Substitutions in a minibinder against a DUF3887 domain-containing protein

The target is a DUF3887 domain-containing protein from Pseudoalteromonas.

Target sequence: MKKIYLLFVLLFSSHTSFAIELGDRIDAATEAYLKDGVDAFIPELMKGSPLEGEKGVLTQSNNIRQIEAYYGKFLGIEPMREEQLSKRVRLVYYVMNYENSPVFGSVILYSKPEGEVVTSFQFNTELWQIAPNEVIFK

Starting minibinder: SKSADEELERAQKMFNLYMEVAGETKKLGEPLKVSFSVSLAPPDDDDDDDDKVGVKVIISPEPTPLQAKLLAEKMAQ

In silico complex, binder last:
């Protein structure tokens, strides 16, 4: 008479957290940075934006390059917080991961029929300067 | 505008010098503190070109007292 082996695989994983979507612009820019280097980040990020191709915007790649030289190789971007400010306007806070330090940032995304575009971005070595305490400790 | 381009170029040169000093002082435990932002801005000149996009670029290093001293010394050279 065979013994009956009852195997219960109960996966009560912590699947309840809602993933913050960085969005296509940030995802494409991250991939381009990882694949092609720092100079690819801003052009991919700004595709479709009124800021696209602006000299003062494109030259910010030099600043990011110097940050990478200081903190080591770029590893990717992780979402930190998302705020839907209006029907079409989304604010995303994120962390740029480097080998030796994070750098914190935010973007304002504007929804168009063809997708989101970036209308503003910032980054800062200091977390508390980009996000109010309510966003960080909420 | 040529004046706005010159101001951005000057800010960029100051940032480059700051990054050099930050690198030199890293082994002394001095922090790197910097921000920059890019946003849309209204045109701020007499606008003869209706298609011109206003762009605001802010570059803000925060040197420590030691870094500020070293910056001043490099600027005097």
């Amino acid at each position: 008479m065979k013994k009956i082996y009852l195997l219960f695989v109960l996966l009560f994983s912590s699947h309840t957290s809602f993933a913050i979507e960085l969005g296509d612009r940030i995802d494409a820019a991250t991939e381009a940075y990882l694949k092609d280097g720092v100079d690819a980040f801003i052009p991919e990020l700004m595709k479709g934006s009124p800021l696209e191709g602006e000299k003062g915007v494109l030259t910010q790649s030099n600043n990011i390059r110097q940050i990478e030289a200081y903190y080591g190789k770029f590893l990717g971007i992780e979402p930190m917080r998302e705020e839907q400010l209006s029907k079409r306007v989304r604010l995303v806070y994120y962390v740029m991961n480097y080998e030796n330090s994070p750098v914190f940032g935010s973007v304002i995304l504007y929804s168009k029929p063809e997708g989101e575009v970036v209308t503003s971005f910032q980054f800062n070595t200091e977390l508390w300067q980009i996000a109010p305490n309510e966003v960080i400790f909420k | 505008s040529k004046s706005a381009d010159e101001e951005l170029e000057r800010a960029q040169k100051m940032f480059n010098l700051y990054m050099e000093v930050a690198g030199e002082t890293k082994k002394l435990g001095e922090p790197l503190k910097v921000s920059f932002s890019v946003s849309l801005a209204p045109p701020d000149d007499d606008d003869d070109d209706d298609d011109k996009v206003g762009v605001k670029v802010i570059i803000s290093p925060e040197p420590t007292p030691l870094q500020a001293k070293l910056l001043a010394e490099k600027m005097a050279q």

Every structure and binding effect described here is a computer prediction, not a measurement.

Mutant 1. A22V and F36Y, when placed in the starting design, shift predicted binding very unfavorably. In the binder's first helix, V22 rests against target Y70, which alanine only grazed. On its first strand, Y36 keeps the backbone hydrogen bond to target F123 and the contacts with N63 and F123, but loses Q60 and I64. The added hydroxyl may fit poorly between the target's helix and strand, though valine could share the blame. The starting design remains the current lead.

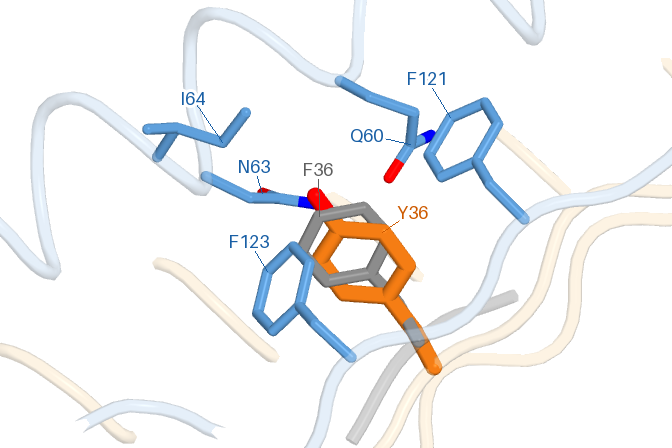
F36Y beside target Q60, N63, I64, F121 and F123, with the old side chain gray, the new one orange and target residues blue. Only one of the repeated predictions is pictured each time, with dashes for its possible hydrogen bonds; some don't hold up in repeat predictions, and the text doesn't count them.

Mutant 2. If G23M and V57I are made, binding is likely to be better. Glycine in the binder's first helix hardly reaches target Y70, whereas methionine lies against both A69 and Y70. On the second strand, I57 keeps the contact with target G56 and extends to the target's own V57. Binder S39 also meets target S120. Both larger side chains plausibly bury more nonpolar surface, and their contributions cannot be separated. This mutant becomes the current lead.

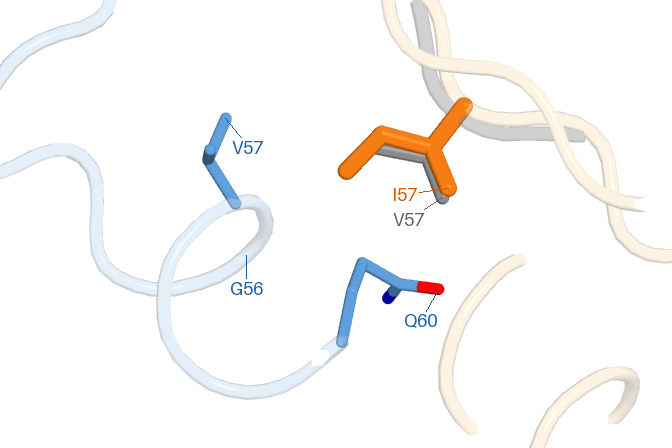
Binder V57I near target G56, V57 and Q60.

Mutant 3. When E30G and K33E are applied, contact with the target should weaken greatly. No reliable bound arrangement emerges. Both positions lie in the loop before the binder's first strand, where the E30 backbone hydrogen-bonds to target Y70 and K33 lies against target E126. Glycine may loosen this loop, and glutamate would put a negative charge beside another. Both substitutions are dropped.

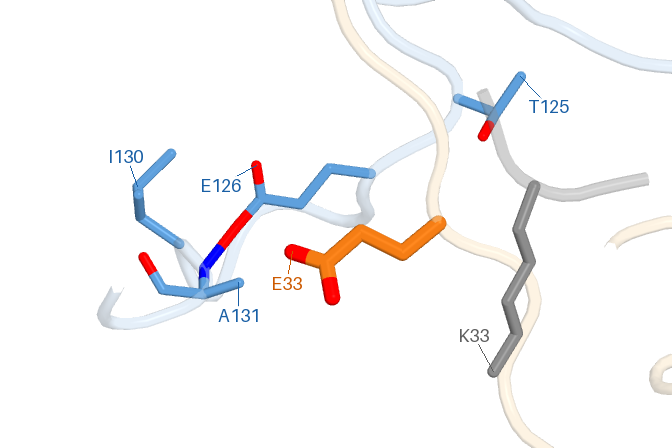
K33E with target T125, E126, I130 and A131.

Mutant 4. As a variant of the current lead, M19V with A22F is predicted to be a much weaker binder, and its placement on the target is uncertain. In the lead's first helix, M19 reaches target Q66 and Y70, while A22 just brushes Y70. Valine is shorter than methionine and less suited to a helix, and phenylalanine may crowd the target's tyrosine. Neither is kept.

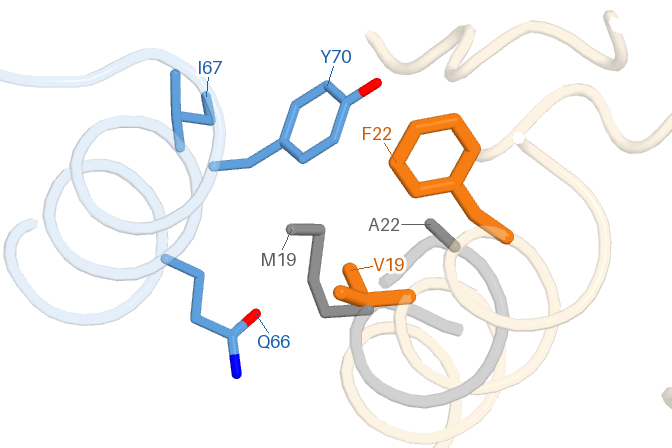
M19V and A22F facing target Q66, I67 and Y70.

Mutant 5. In the model, S35M with S39N appears to be neutral. Both sit on the binder's first strand, which runs alongside a target strand. Methionine retains serine's contact with target N124 and adds Q122, while asparagine turns a simple contact with target S120 into a hydrogen bond. These positions seem to have room for larger side chains, but the new interactions bring no clear benefit. The lead is unchanged.

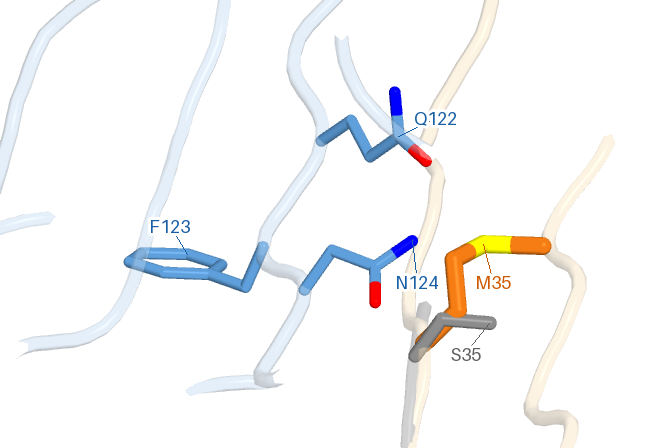
S35M alongside target Q122, F123 and N124.

Mutant 6. What Q12T and M19E do to predicted binding is weaken it sharply. In the binder's first helix, threonine loses glutamine's hydrogen bond to target N63, and E19 still touches target Q66 but leaves Y70. Binder L32 also slips from target T125. Gains elsewhere, including a hydrogen bond from binder S35 to target N124, do not compensate. A carboxylate is probably a poor replacement for methionine against an aromatic ring, though the lost bond may matter as well. The pair is discarded.

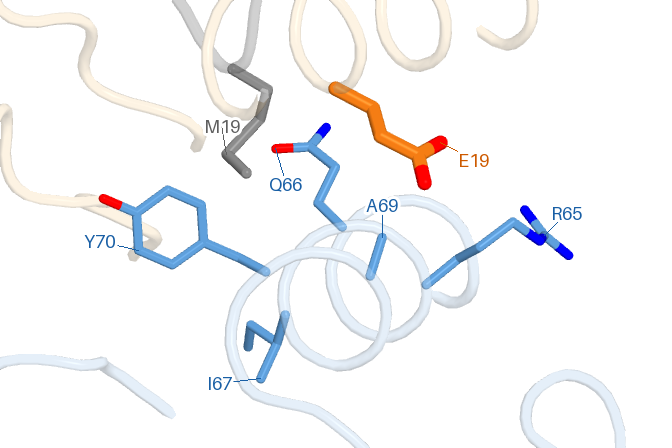
M19E opposite target Q66, I67, A69 and Y70.

Mutant 7. A22Q and S39A, when placed in the current lead, shift computed binding far in the unfavorable direction, leaving no trustworthy model of the complex. Alanine removes the hydroxyl from the binder strand residue beside target S120, and glutamine adds bulk to the helix next to target Y70. Every larger residue tried at binder position 22 has accompanied a steep decline, which hints at limited space, but none was tried alone. The lead stands.

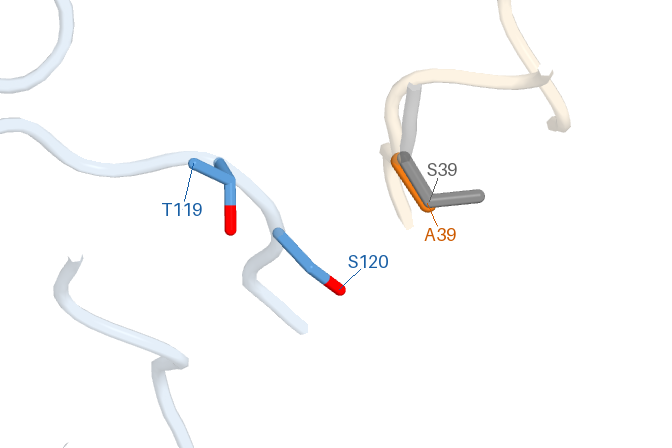
S39A near target T119 and S120.

Mutant 8. If V38P and S39D are made, binding is likely to be far poorer. The binder no longer docks convincingly. In the lead's first strand, V38 nestles against target L51 and V57, and its backbone hydrogen-bonds to S120 and F121. Proline lacks an amide hydrogen and distorts strands, so it could well disrupt this pairing. Aspartate also introduces a charge beside target S120, with an unknown share of the effect. Neither goes forward.

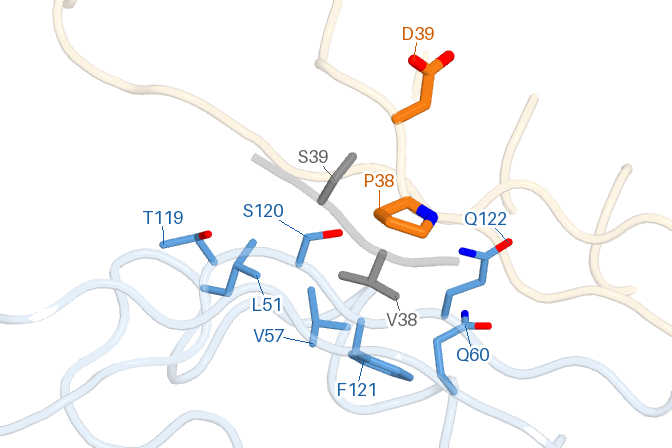
V38P and S39D, laid onto the earlier design's pose, with target L51, V57, S120 and F121.

Mutant 9. When L32Y and V55A are applied, contact with the target should weaken severely, and the bound position becomes doubtful. The lead's loop residue L32 fits among target Y70, Y71 and T125, and V55 on its second strand covers target L51 and E54. Tyrosine may overfill the first site, while alanine may leave a gap at the second. The lead keeps leucine and valine.

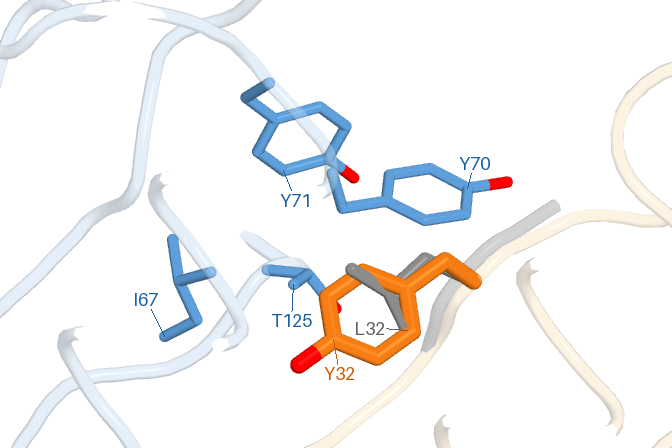
L32Y among target I67, Y70, Y71 and T125.

Mutant 10. As a variant of the current lead, N16D with L40E is expected to be about an equally effective binder. Aspartate in the first helix preserves the hydrogen bond to target Q66. At the end of the first strand, E40 keeps target L51 but gives up P50 and T119, including the backbone bond to T119. Binder V38 and V55 lose L51 and S39 loses target S120, while binder L8 gains target G56. These losses do not readily explain the even result, although this end of the strand may simply be forgiving. The lead is retained.

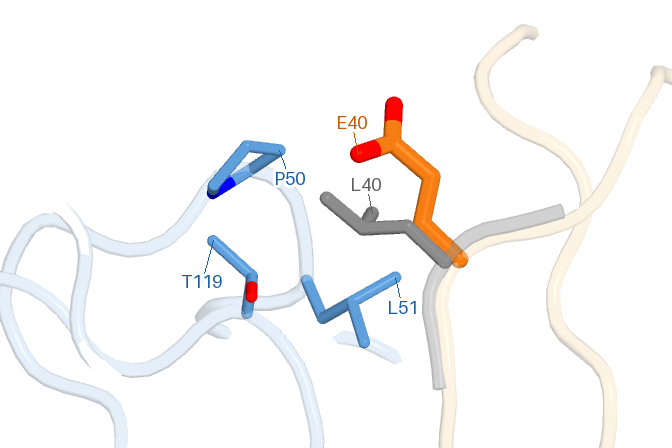
L40E next to target P50, L51 and T119.

Mutant 11. By prediction, S35P with E62K appears to compromise binding badly. P35 still touches target N124, but it puts a proline within the binder's pairing strand, and neighboring F36 loses target N63. In a binder loop, lysine gives up glutamate's hydrogen bond to target Q129 and only skims E126 and Q129. Since methionine was tolerated at position 35, any harm there probably reflects proline's backbone constraints more than a need for serine. Both substitutions are set aside.

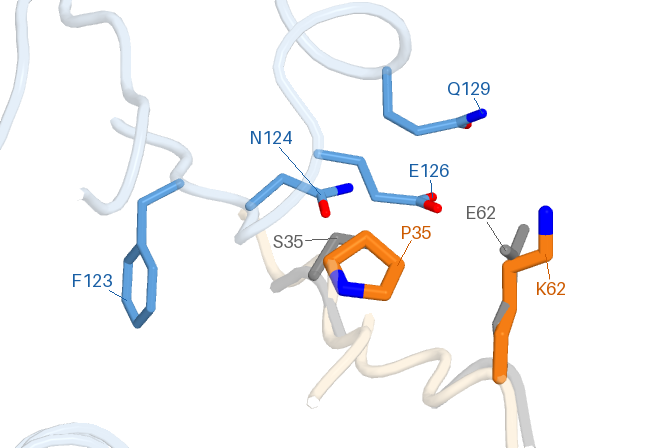
S35P and E62K with target F123, N124, E126 and Q129.

Mutant 12. What F15M and K33L do to modelled binding is weaken it greatly, to the point that no dependable complex is found. In the lead, the F15 ring on the first helix lies against target N63 and Q66, and flexible methionine may cover that surface less well. Leucine removes the binder loop's positive charge beside target E126. Together with mutant 3, this suggests that K33 is useful, although both of its replacements came with another substitution. The lead holds.

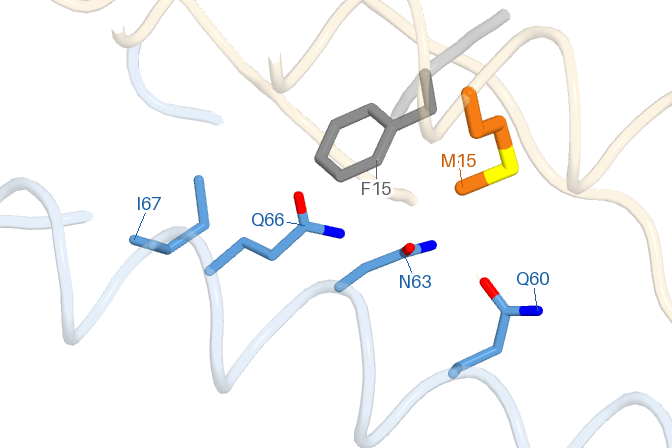
F15M, laid onto the earlier design's pose, near target Q60, N63, Q66 and I67.

Mutant 13. M14L and P61I, when placed in the current lead, favorably shift predicted binding. Neither position, one in the first helix and the other at the end of the second strand, touches the target consistently before or after. Binder F36 regains contact with target Q60, but the contacts otherwise offer little explanation. Leucine suits helices and isoleucine suits strands, so the pair may steady the binder's own fold. This mutant becomes the current lead.

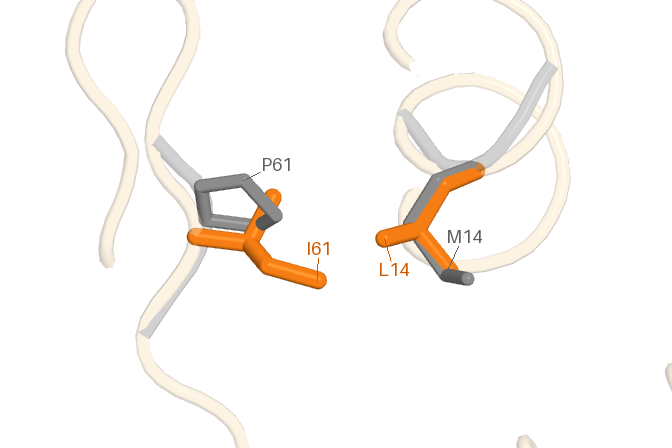
M14L and P61I, with no target residue close enough to be drawn.

Mutant 14. If N16D and L40I are made, binding is likely to be comparable. D16 on the helix again hydrogen-bonds to target Q66, consistent with either asparagine or aspartate serving as an acceptor. On the strand, isoleucine reproduces leucine's contacts with target P50, L51 and T119, backbone bond included, although binder V38 loses L51. With the chemistry so little altered, mutant 13 remains the lead.

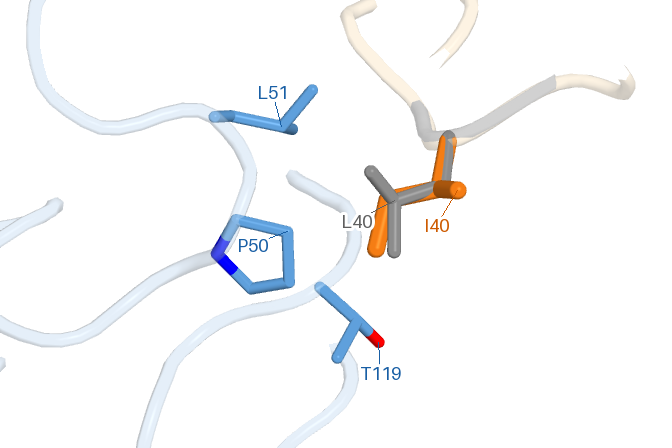
L40I against target P50, L51 and T119.

Mutant 15. When D45P and V53P are applied, contact with the target should persist largely unchanged. Both lie in the loop between the binder's strands, and position 45 has no lasting target contact either way. P53 stays on target P50 but loses E54. Elsewhere, binder V34 picks up target I67 as M19 loses I67 and Y70. This loop seems to accept proline, which was part of steep declines in the pairing strand. Neither substitution is adopted.

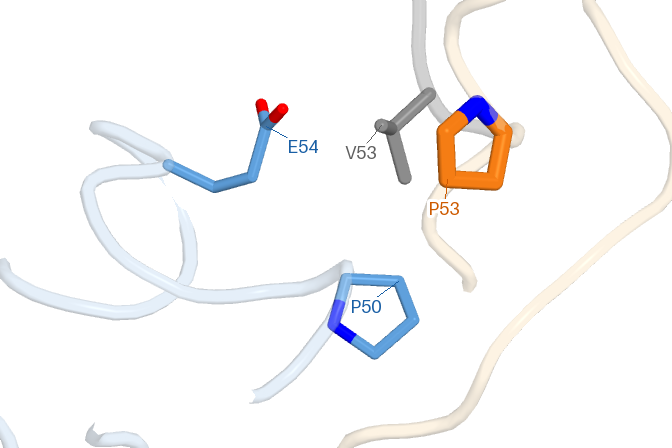
V53P beside target P50 and E54.

Mutant 16. As a variant of the current lead, L40I with V53P is predicted to bind about as well. The strand residue I40 again preserves leucine's interactions, and the loop residue P53 again touches target P50 without E54. Binder M19, V38 and S39 lose target I67, L51 and S120, respectively. The result agrees with mutants 14 and 15, suggesting that the region around target P50 tolerates modest changes in shape. The lead stays the same.

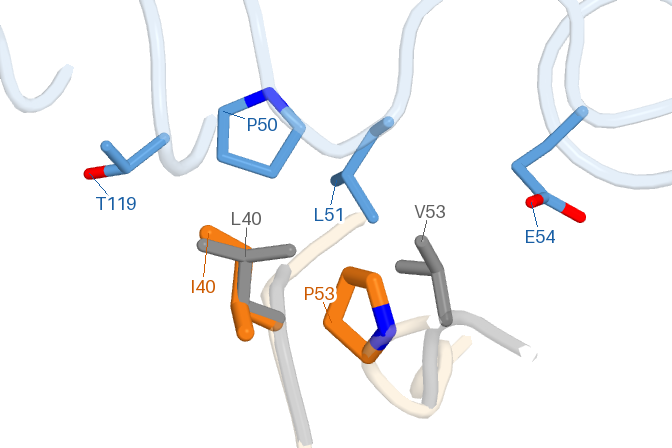
L40I and V53P around target P50, L51, E54 and T119.

Mutant 17. In the calculations, L32I with V34I appears to be neutral. In the binder loop, I32 remains against target Y70 and Y71 but loses both its contact and its backbone hydrogen bond with T125. At the start of the strand, I34 keeps valine's backbone bonds to T125 and adds side-chain contacts with target I67, F123 and T125. The gain at one position may offset the loss at the other. The pair is not carried forward.

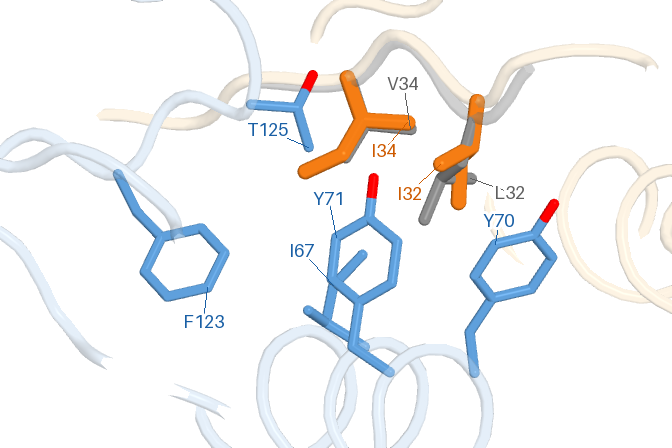
L32I and V34I among target I67, Y70, Y71, F123 and T125.

Mutant 18. What K26H and L32I do to computed binding is weaken it markedly. Lysine on the first helix lies along target Y70 and hydrogen-bonds to its backbone. Histidine still touches and bonds to Y70, but no longer through the backbone. In the loop, I32 keeps Y70 and the backbone bond to target T125, yet its side chain leaves Y71 and T125. Binder V38 also loses its bond to target S120. Suspicion falls on histidine because mutant 17 tolerated L32I, although V34I may have masked a cost there. The lead is kept.

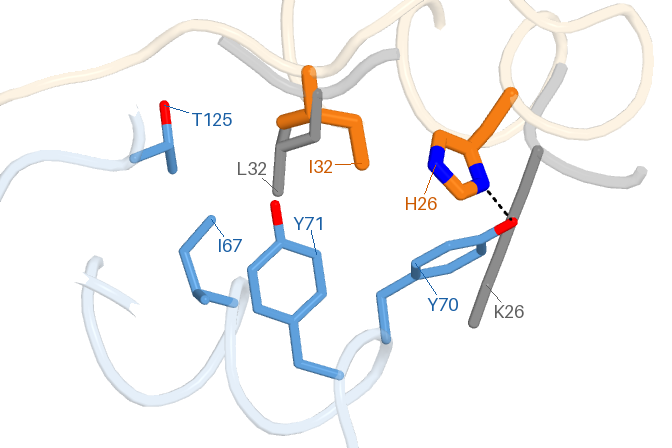
K26H and L32I near target I67, Y70, Y71 and T125.

The best design overall is mutant 13, which carries M14L, G23M, V57I and P61I. It is predicted to bind better than the starting design, and its interface is modelled with confidence.

Final sequence: SKSADEELERAQKLFNLYMEVAMETKKLGEPLKVSFSVSLAPPDDDDDDDDKVGVKIIISIEPTPLQAKLLAEKMAQ

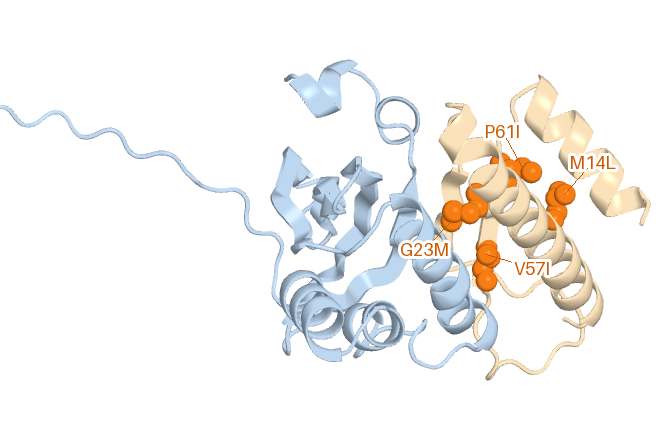
The final complex, with the target pale blue, the binder pale orange and side chains that differ from the start as orange spheres.

The predictions favor a binder that pairs a strand with target T119 to T125 while laying a helix along target N63 to Y70. Because substitutions came in pairs, preferences at single positions remain inferences. The strand is best served by an unbroken hydrogen-bonding backbone, with phenylalanine at binder position 36 against target Q60, I64 and F123, and valine at 38 against target L51 and V57. Target Y70 appears to want nonpolar cover from binder M19, M23 and L32, with K26 reaching its backbone. Binder Q12 and N16 offer hydrogen bonds to target N63 and Q66, F15 covers N63, and K33 complements E126. On the second strand, aliphatic V55 and I57 suit target L51, G56 and V57. Helix-friendly L14 and strand-friendly I61 are favored together, despite lying off the interface.

Binder positions 16, 40, 45 and 53 tolerate the replacements tried, as do 35 and 39 with methionine and asparagine. The predictions argue against proline within the pairing strand, extra bulk at 22, tyrosine at 32 or 36, shorter or acidic residues at 19, and giving up the lysines at 26 and 33.